# Swaps in a nanobody against a Synergistota DNA-binding transcriptional regulator

The target is a DNA-binding transcriptional regulator from Synergistota, possibly a single domain of it: MMDGEKRRYNILENLKQTSIPLSGSLLADAYGVSRQVIVQDIALLRAQKHDILSTNSGYILKIPSRPQRLFYVVHDDESILDELFTIVDLGGHIIDVQIQHPAYGNFAAMLNVRSRKDAEKLMESISSGRSRPLKNLTQNRHCHLVEAETEEDLNIIESELRRKGYLCD

The starting nanobody, numbered sequentially along the chain: QVQLQESGGGLVQAGGSLRLSCAVSGISLSGILMYWYRQAPGKQRELVAIIGNGGSAEYADSAKGRFTISRDNTKNTVYLQMDNLKPEDTAVYYCNALVGTARYWGQGTQVTVSS

Backbone model:
């Protein structure tokens, strides 16, 4: 059902997001193909310059370490979109949102906001009334794990969030 | 639309057991990889276990021998059986699915292991 290009994209995304090796058998099982097809897929991905290692336990993608930083922020609901835009426009990838609640414990949710489009989709979900922003559980205080290409990119993001009054460190 | 809902978390004494469930709605589990992740306070989210369509499973080193991932495709549910729990297992546990190019997460369930 799934064509080979889409399957290889999915394999690559799983390798990027998985900290343990993915075996050929697991991948074959997942996509309903033979292990030989998975071997071919890995060869094609390597030809595209993805640094995939074969180990006893399966495949691993070597990715250069990308700097990450936690930003502790506070703002009202009206500022959510501007905060997200500020980060992504400066090259930030917003991995998650985290809160620490005295009664309910620690809470985190993946966001994976990489663009204005992603930010707008998140806001659409909140605006529909089907969910409430996590920050409302902790008086609008929350943090984001943000990834960028360089430490300087993270410095620029931090400076702009501070200028806008969103940081609460 | 596609939604994942974790349950089964709670407070447990060290050495105890919990069984987490992940109910999936809006799409069939058949033909996709399912994952359990966890995130302790102040730490990066880490993978715990992966299960394929036919039941093939992979585990992070920290989970091997103590945790078992399973699935029931007829109930559209994935499970994580956690045995011999330790305080370092304290975290919010998330299930996750990659469906096509879209990745879906649940809201998570808190597991707290007291000594």
């Amino acid at each position: 059902m799934m064509d080979g290009e889409k399957r290889r994209y999915n394999i690559l995304e799983n390798l990027k997001q998985t900290s343990i090796p993915l075996s050929g058998s697991l991948l074959a099982d997942a996509y309903g193909v033979s292990r030989q097809v998975i071997v071919q897929d890995i060869a094609l991905l390597r030809a595209q310059k993805h640094d995939i290692l074969s180990t006893n336990s399966g495949y691993i993608l070597k990715i250069p370490s990308r700097p990450q930083r936690l930003f502790y922020v506070v703002h009202d609901d009206e500022s959510i979109l501007d905060e997200l835009f500020t980060i992504v426009d400066l090259g930030g990838h917003i991995i998650d949102v985290q809160i620490q609640h005295p009664a309910y414990g620690n809470f985190a949710a993946m966001l994976n906001v990489r663009s204005r489009k992603d930010a707008e989709k998140l806001m659409e979900s909140i605006s529909s009334g089907r969910s409430r922003p996590l920050k409302n559980l902790t008086q609008n205080r929350h943090c984001h794990l943000v990834e960028a290409e360089t430490e300087e990119d993270l410095n620029i993001i931090e400076s702009e969030l501070r200028r806008k009054g969103y940081l609460c460190d | 639309q596609v939604q994942l809902q974790e349950s089964g978390g709670g407070l447990v004494q060290a050495g105890g057991s919990l069984r987490l469930s992940c109910a999936v709605s809006g799409i069939s589990l058949s033909g996709i990889l399912m994952y359990w992740y966890r995130q302790a306070p102040g730490k990066q989210r880490e993978l715990v276990a992966i299960i394929g369509n036919g039941g093939s499973a992979e585990y992070a080193d920290s989970a091997k021998g103590r945790f078992t991932i399973s699935r029931d495709n007829t109930k559209n549910t994935v499970y994580l059986q956690m045995d011999n729990l330790k305080p370092e297992d304290t975290a919010v546990y998330y299930c996750n699915a990659l469906v096509g190019t879209a990745r879906y997460w649940g809201q998570g369930t808190q597991v707290t292991v007291s000594s």

All structures and effects here are computed, not measured in the lab.

## S56T+Y59E

Both swaps are in CDR2. The starting nanobody has no reliable placement on the target, so none of its residues has contacts to report. S56T+Y59E is expected to leave binding about as is. Thr56 sits against the target's Ser25, Leu26 and Asp29, hydrogen-bonding to Asp29, while Glu59 finds no lasting partner. The start remains the parent sequence.

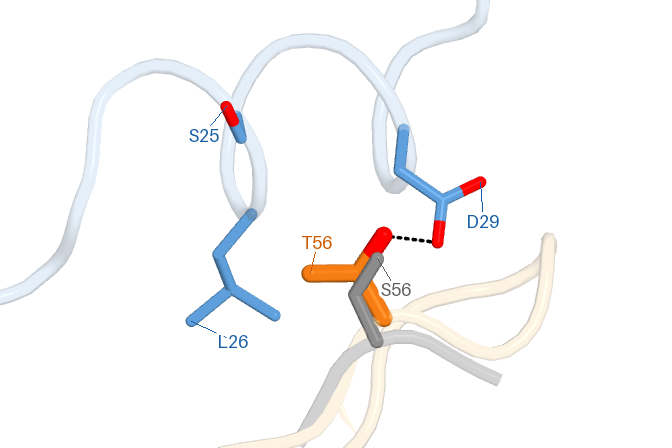
S56T beside target Ser25, Leu26 and Asp29, with the old side chain gray, the new one orange and the target's residues blue. Throughout, dashed lines are the polar contacts of just the one model drawn; the text goes by what most predictions agree on, which may be fewer bonds.

## L33Q+L98I

This mutant makes Leu33 in CDR1 polar and moves the branch point of Leu98 in CDR3. Predicted binding worsens. It has no dependable pose either, so contacts cannot explain the drop.

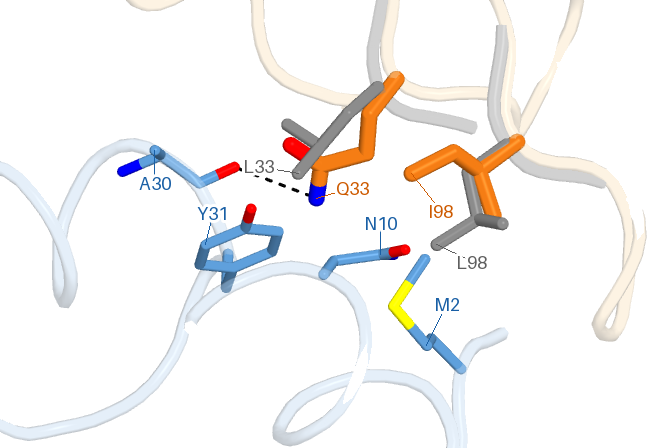
L33Q+L98I, with target Met2, Asn10, Ala30 and Tyr31.

## G52M+Y59I

In CDR2, Gly52 gains a long side chain and Tyr59 loses its ring. For predicted binding, the pair is detrimental. Placement stays uncertain. Methionine may be too bulky here, but the swaps cannot be separated.

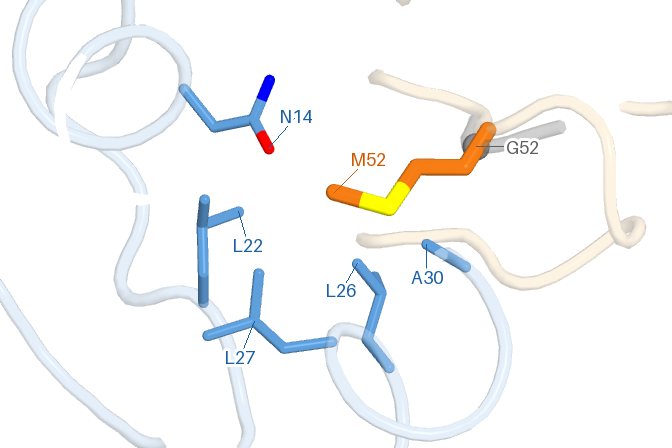
G52M near target Leu22, Leu26 and Ala30.

## G54K

CDR2's Gly54 becomes a long, positively charged lysine. The resulting nanobody is predicted to bind about as tightly as the parent sequence. Lys54 lies against the target's Asp29 and hydrogen-bonds to it through the backbone, which needs no lysine. The swap is dropped.

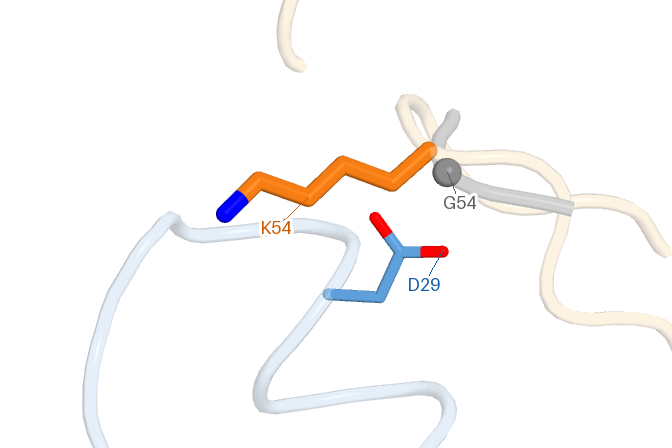
G54K next to target Asp29.

## T101I

Thr101 in CDR3 trades its hydroxyl for more hydrocarbon. T101I is expected to make little difference to binding. No convincing pose emerges, and threonine stays.

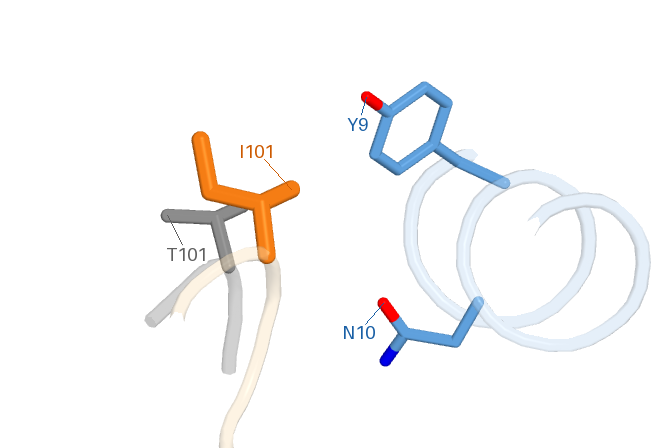
T101I, with target Tyr9 and Asn10.

## G52P

Here CDR2's flexible Gly52 becomes a rigid proline. Modelled binding gets worse. There is no trustworthy pose to inspect, though proline could plausibly distort the loop's backbone.

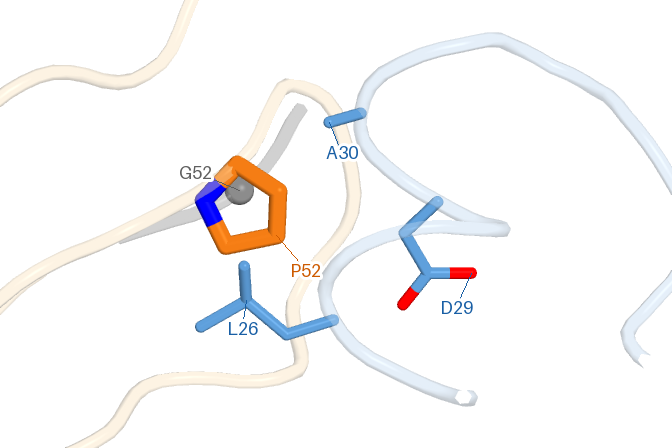
G52P near target Leu26, Asp29 and Ala30.

## I51T+Y59L

Ile51 and Tyr59, both in CDR2, get smaller side chains. As far as predicted binding goes, this is neutral. Thr51 only grazes the target's Leu26, and Leu59 its Ile20, probably too lightly to matter. Neither is kept.

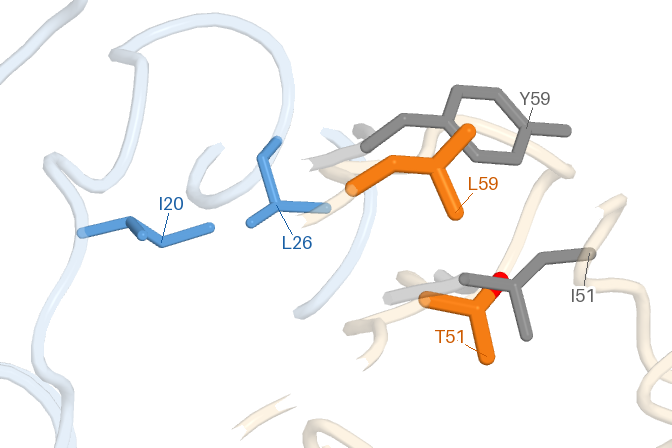
I51T+Y59L, with target Ile20 and Leu26.

## E58R+G100I

This pair reverses the charge of Glu58 in CDR2 and adds bulk at Gly100 in CDR3. The result is a looser predicted binder than the parent sequence. With no settled pose, the cause stays open.

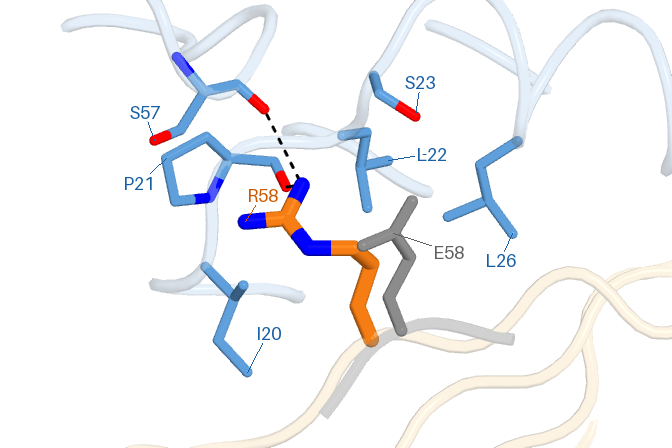
E58R near target Ile20, Leu22, Ser23 and Leu26.

## Y35L

CDR1's Tyr35 loses its ring and hydroxyl. Y35L is expected to leave binding roughly unchanged and is not kept. Neither version docks convincingly, so this says little about tyrosine's role in a formed interface.

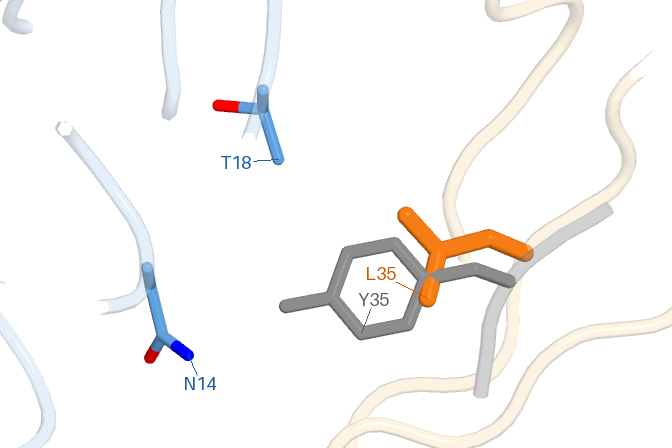
Y35L beside target Asn14 and Thr18.

## G52A+E58Y

In CDR2, Gly52 gains a methyl group and acidic Glu58 becomes aromatic. Predicted binding improves greatly, and this mutant becomes the parent sequence.

The nanobody now has a defined pose. Ala52 rests against the target's helical Asp29 and Ala30, and Tyr58 against Ile20 in a target loop. A methyl plausibly fits close to the helix, and a ring should cover isoleucine better than a carboxylate does. This mutant alone cannot divide the credit.

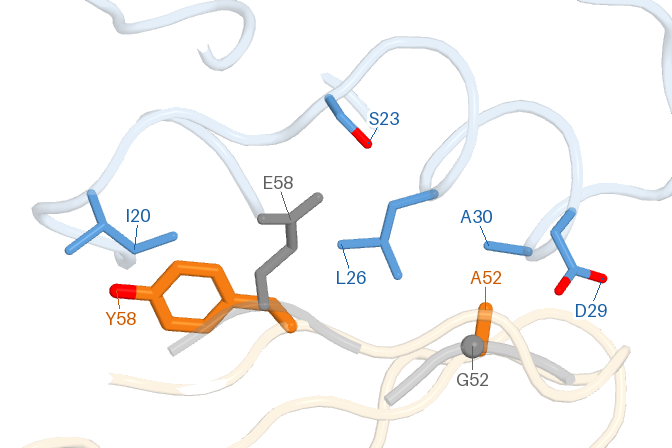
G52A+E58Y, with target Ile20, Leu26, Asp29 and Ala30.

## A52G

This swap keeps Tyr58 but removes the methyl of Ala52, which sits against the target's Asp29 and Ala30. A52G is detrimental to predicted binding, so alanine stays.

Gly52 only brushes the target's Leu26, Asp29 and Ala30. New packing by the nanobody's Ile50 on Leu26 and Asn53 on Ala30 does not compensate. Alanine therefore contributes in its own right, probably by filling a small space or steadying the loop without the bulk of methionine or the constraint of proline.

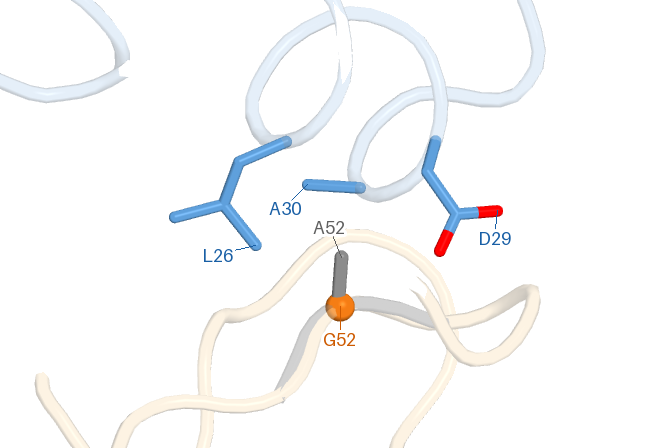
A52G beside target Leu26, Asp29 and Ala30.

## Y35N+I50P

Tyr35 in CDR1 hydrogen-bonds to the target's Asn14 and Thr18 and leans on Thr18. Ile50 in CDR2 lightly touches the target's Thr18, Ile20, Leu22 and Leu26. The mutant is predicted to bind far more loosely than the parent sequence.

The defined pose is lost. Asparagine may fall short of tyrosine's partners, and proline may disrupt the strand leading into CDR2. Either or both could be responsible.

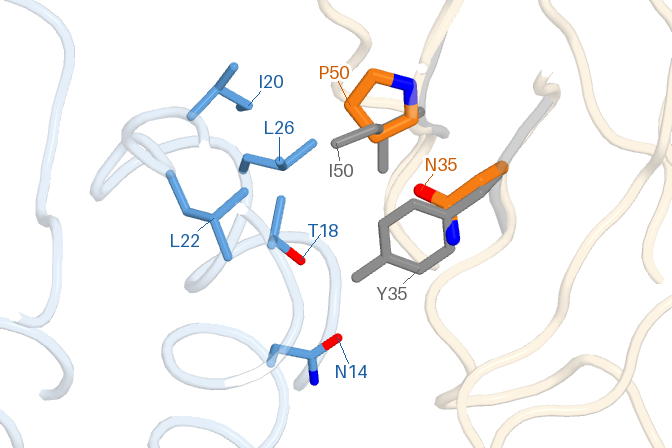
Y35N+I50P, with target Asn14, Thr18, Ile20, Leu22 and Leu26.

## T101S

Thr101 in CDR3 sits against the target's helical Tyr9 and Glu13. T101S, which removes a methyl and keeps the hydroxyl, is expected to improve binding and joins the parent sequence.

Ser101 still contacts Glu13 and adds a backbone hydrogen bond to the target's Gln17. The smaller side chain may let CDR3 settle better along the helix. Isoleucine's neutral result came before there was a stable pose, so it is a poor test of size.

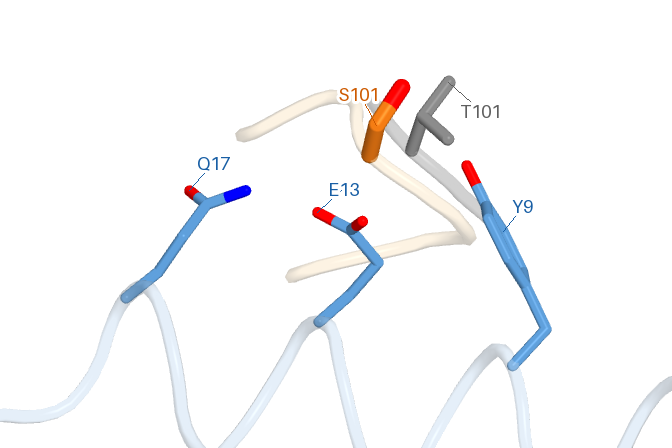
T101S, with target Tyr9, Glu13 and Gln17.

## G31T+N53S

Gly31 in CDR1 makes a backbone-to-backbone hydrogen bond with the target's Ala30, while Asn53 in CDR2 skims Asp29 and Ala30. Predicted binding holds about level, and the pair is not carried forward.

Thr31 loses that bond and only grazes the target's Met2, Ala30 and Tyr31. Ser53 hydrogen-bonds to the backbone of Asp29 and Ala30, and the nanobody's Arg103 gains a hydrogen bond to Gln17. Gains and losses may simply cancel.

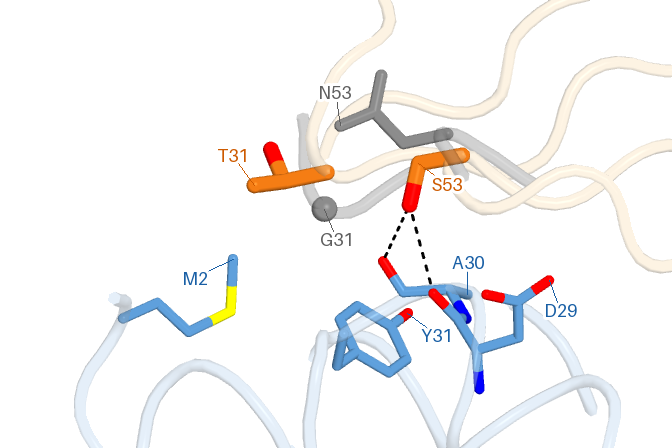
G31T+N53S, with target Met2, Asp29, Ala30 and Tyr31.

## Y35N

Tyr35, which hydrogen-bonds to the target's Asn14 and Thr18, now becomes asparagine on its own. For modelled binding this is detrimental, so tyrosine stays.

Asn35 keeps no stable contact and the pose shifts. The nanobody's Leu98 comes off the target's Glu13, although Arg103 picks up a hydrogen bond to Gln17. Polarity alone seems insufficient, and the docked nanobody probably needs tyrosine's reach. Leucine likely cost nothing earlier because there was no settled interface to lose.

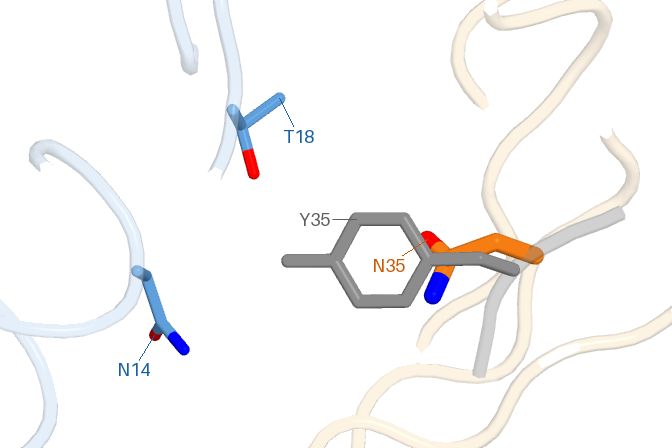
Y35N beside target Asn14 and Thr18.

## G31S+G54N

Both glycines hydrogen-bond through their backbones, Gly31 in CDR1 to the target's Ala30 and Gly54 in CDR2 to its Asp29. The resulting nanobody is a far looser predicted binder than the parent sequence.

No reliable pose remains. Glycine allows backbone angles that these loops may need. Still, Thr31 was tolerated alongside Ser53, and Lys54 in the starting design, so neither glycine is clearly essential and the contacts do not explain the size of the loss.

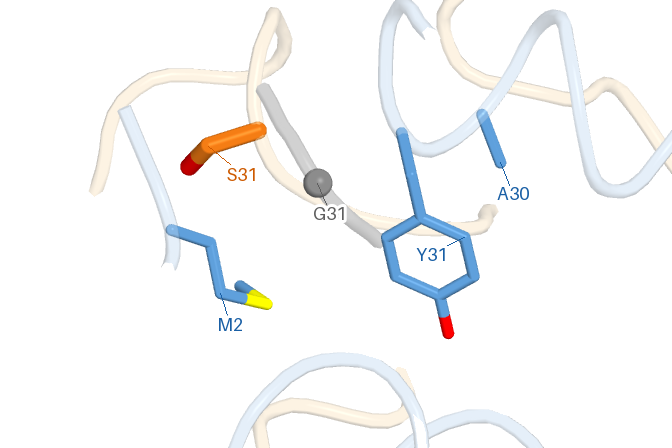
G31S, with target Met2, Ala30 and Tyr31.

## R103S

Arg103 in CDR3 makes only glancing contact with the target's Gln17. R103S is expected to improve binding, and it is kept.

Ser103 touches Gln17 just as lightly, but its neighbors rearrange. The nanobody's Tyr35 now lies against Gln17, and its Tyr37 and Asn96 hydrogen-bond to it. In exchange, Tyr35 loses its hydrogen bond to Thr18, Leu98 its packing on Asn14, and Ser101 its backbone bond to Gln17. Removing the long arginine probably gives Gln17 room to settle among better partners.

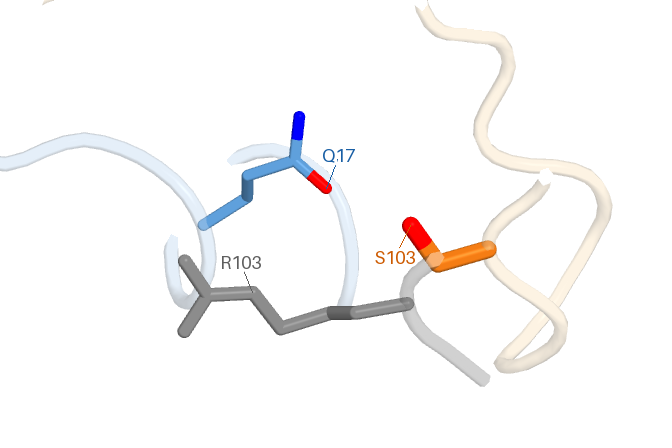
R103S next to target Gln17.

## What the predictions favor

The best design carries G52A+E58Y+T101S+R103S. It has a confidently modelled interface and is predicted to bind far better than the start.

Final sequence: QVQLQESGGGLVQAGGSLRLSCAVSGISLSGILMYWYRQAPGKQRELVAIIANGGSAYYADSAKGRFTISRDNTKNTVYLQMDNLKPEDTAVYYCNALVGSASYWGQGTQVTVSS

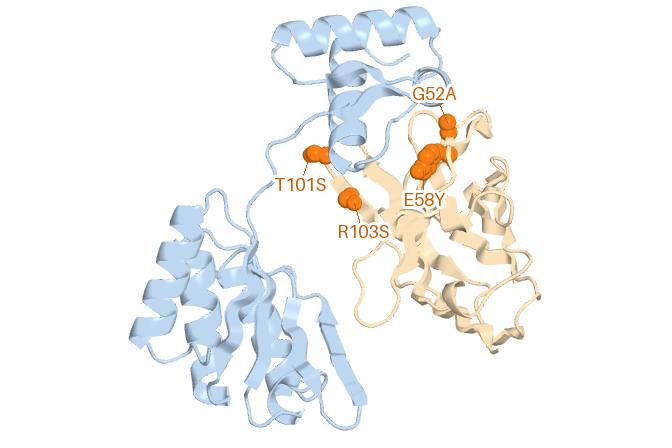
The whole final complex, with the target pale blue, the nanobody pale orange and the changed side chains as orange spheres.

Along the target's helix from Tyr9 to Gln17, the predictions favor well-placed hydrogen-bonding groups with room around them. The nanobody's Tyr35 reaches Asn14 and lies against Gln17 and Thr18, while framework Tyr37 and CDR3's Asn96 bond to Gln17. Ser101 bonds to Tyr9 and contacts Glu13, and Leu98 covers Glu13 and Gln17. Small serines are preferred at 101 and 103.

The target's hydrophobic residues appear to want nonpolar or aromatic cover. The nanobody's Tyr58 and framework Leu47 meet Ile20, although Tyr58 was never tested alone. Its Leu33 lies against Leu26, Ala30 and Asn14.

Around the target's Asp29, the models favor a compact CDR2. Ala52 supplies a methyl against Asp29 and Ala30, the backbones of Gly54, Gly55 and Ser56 hydrogen-bond to Asp29, and Ser56 adds its hydroxyl and packs against Leu26.

The predictions argue against glycine or proline at nanobody position 52, asparagine at 35 and arginine at 103. Met52, Pro50, Gln33 with Ile98, Arg58 with Ile100, and Ser31 with Asn54 also call for caution, though each fared badly only as part of a pair.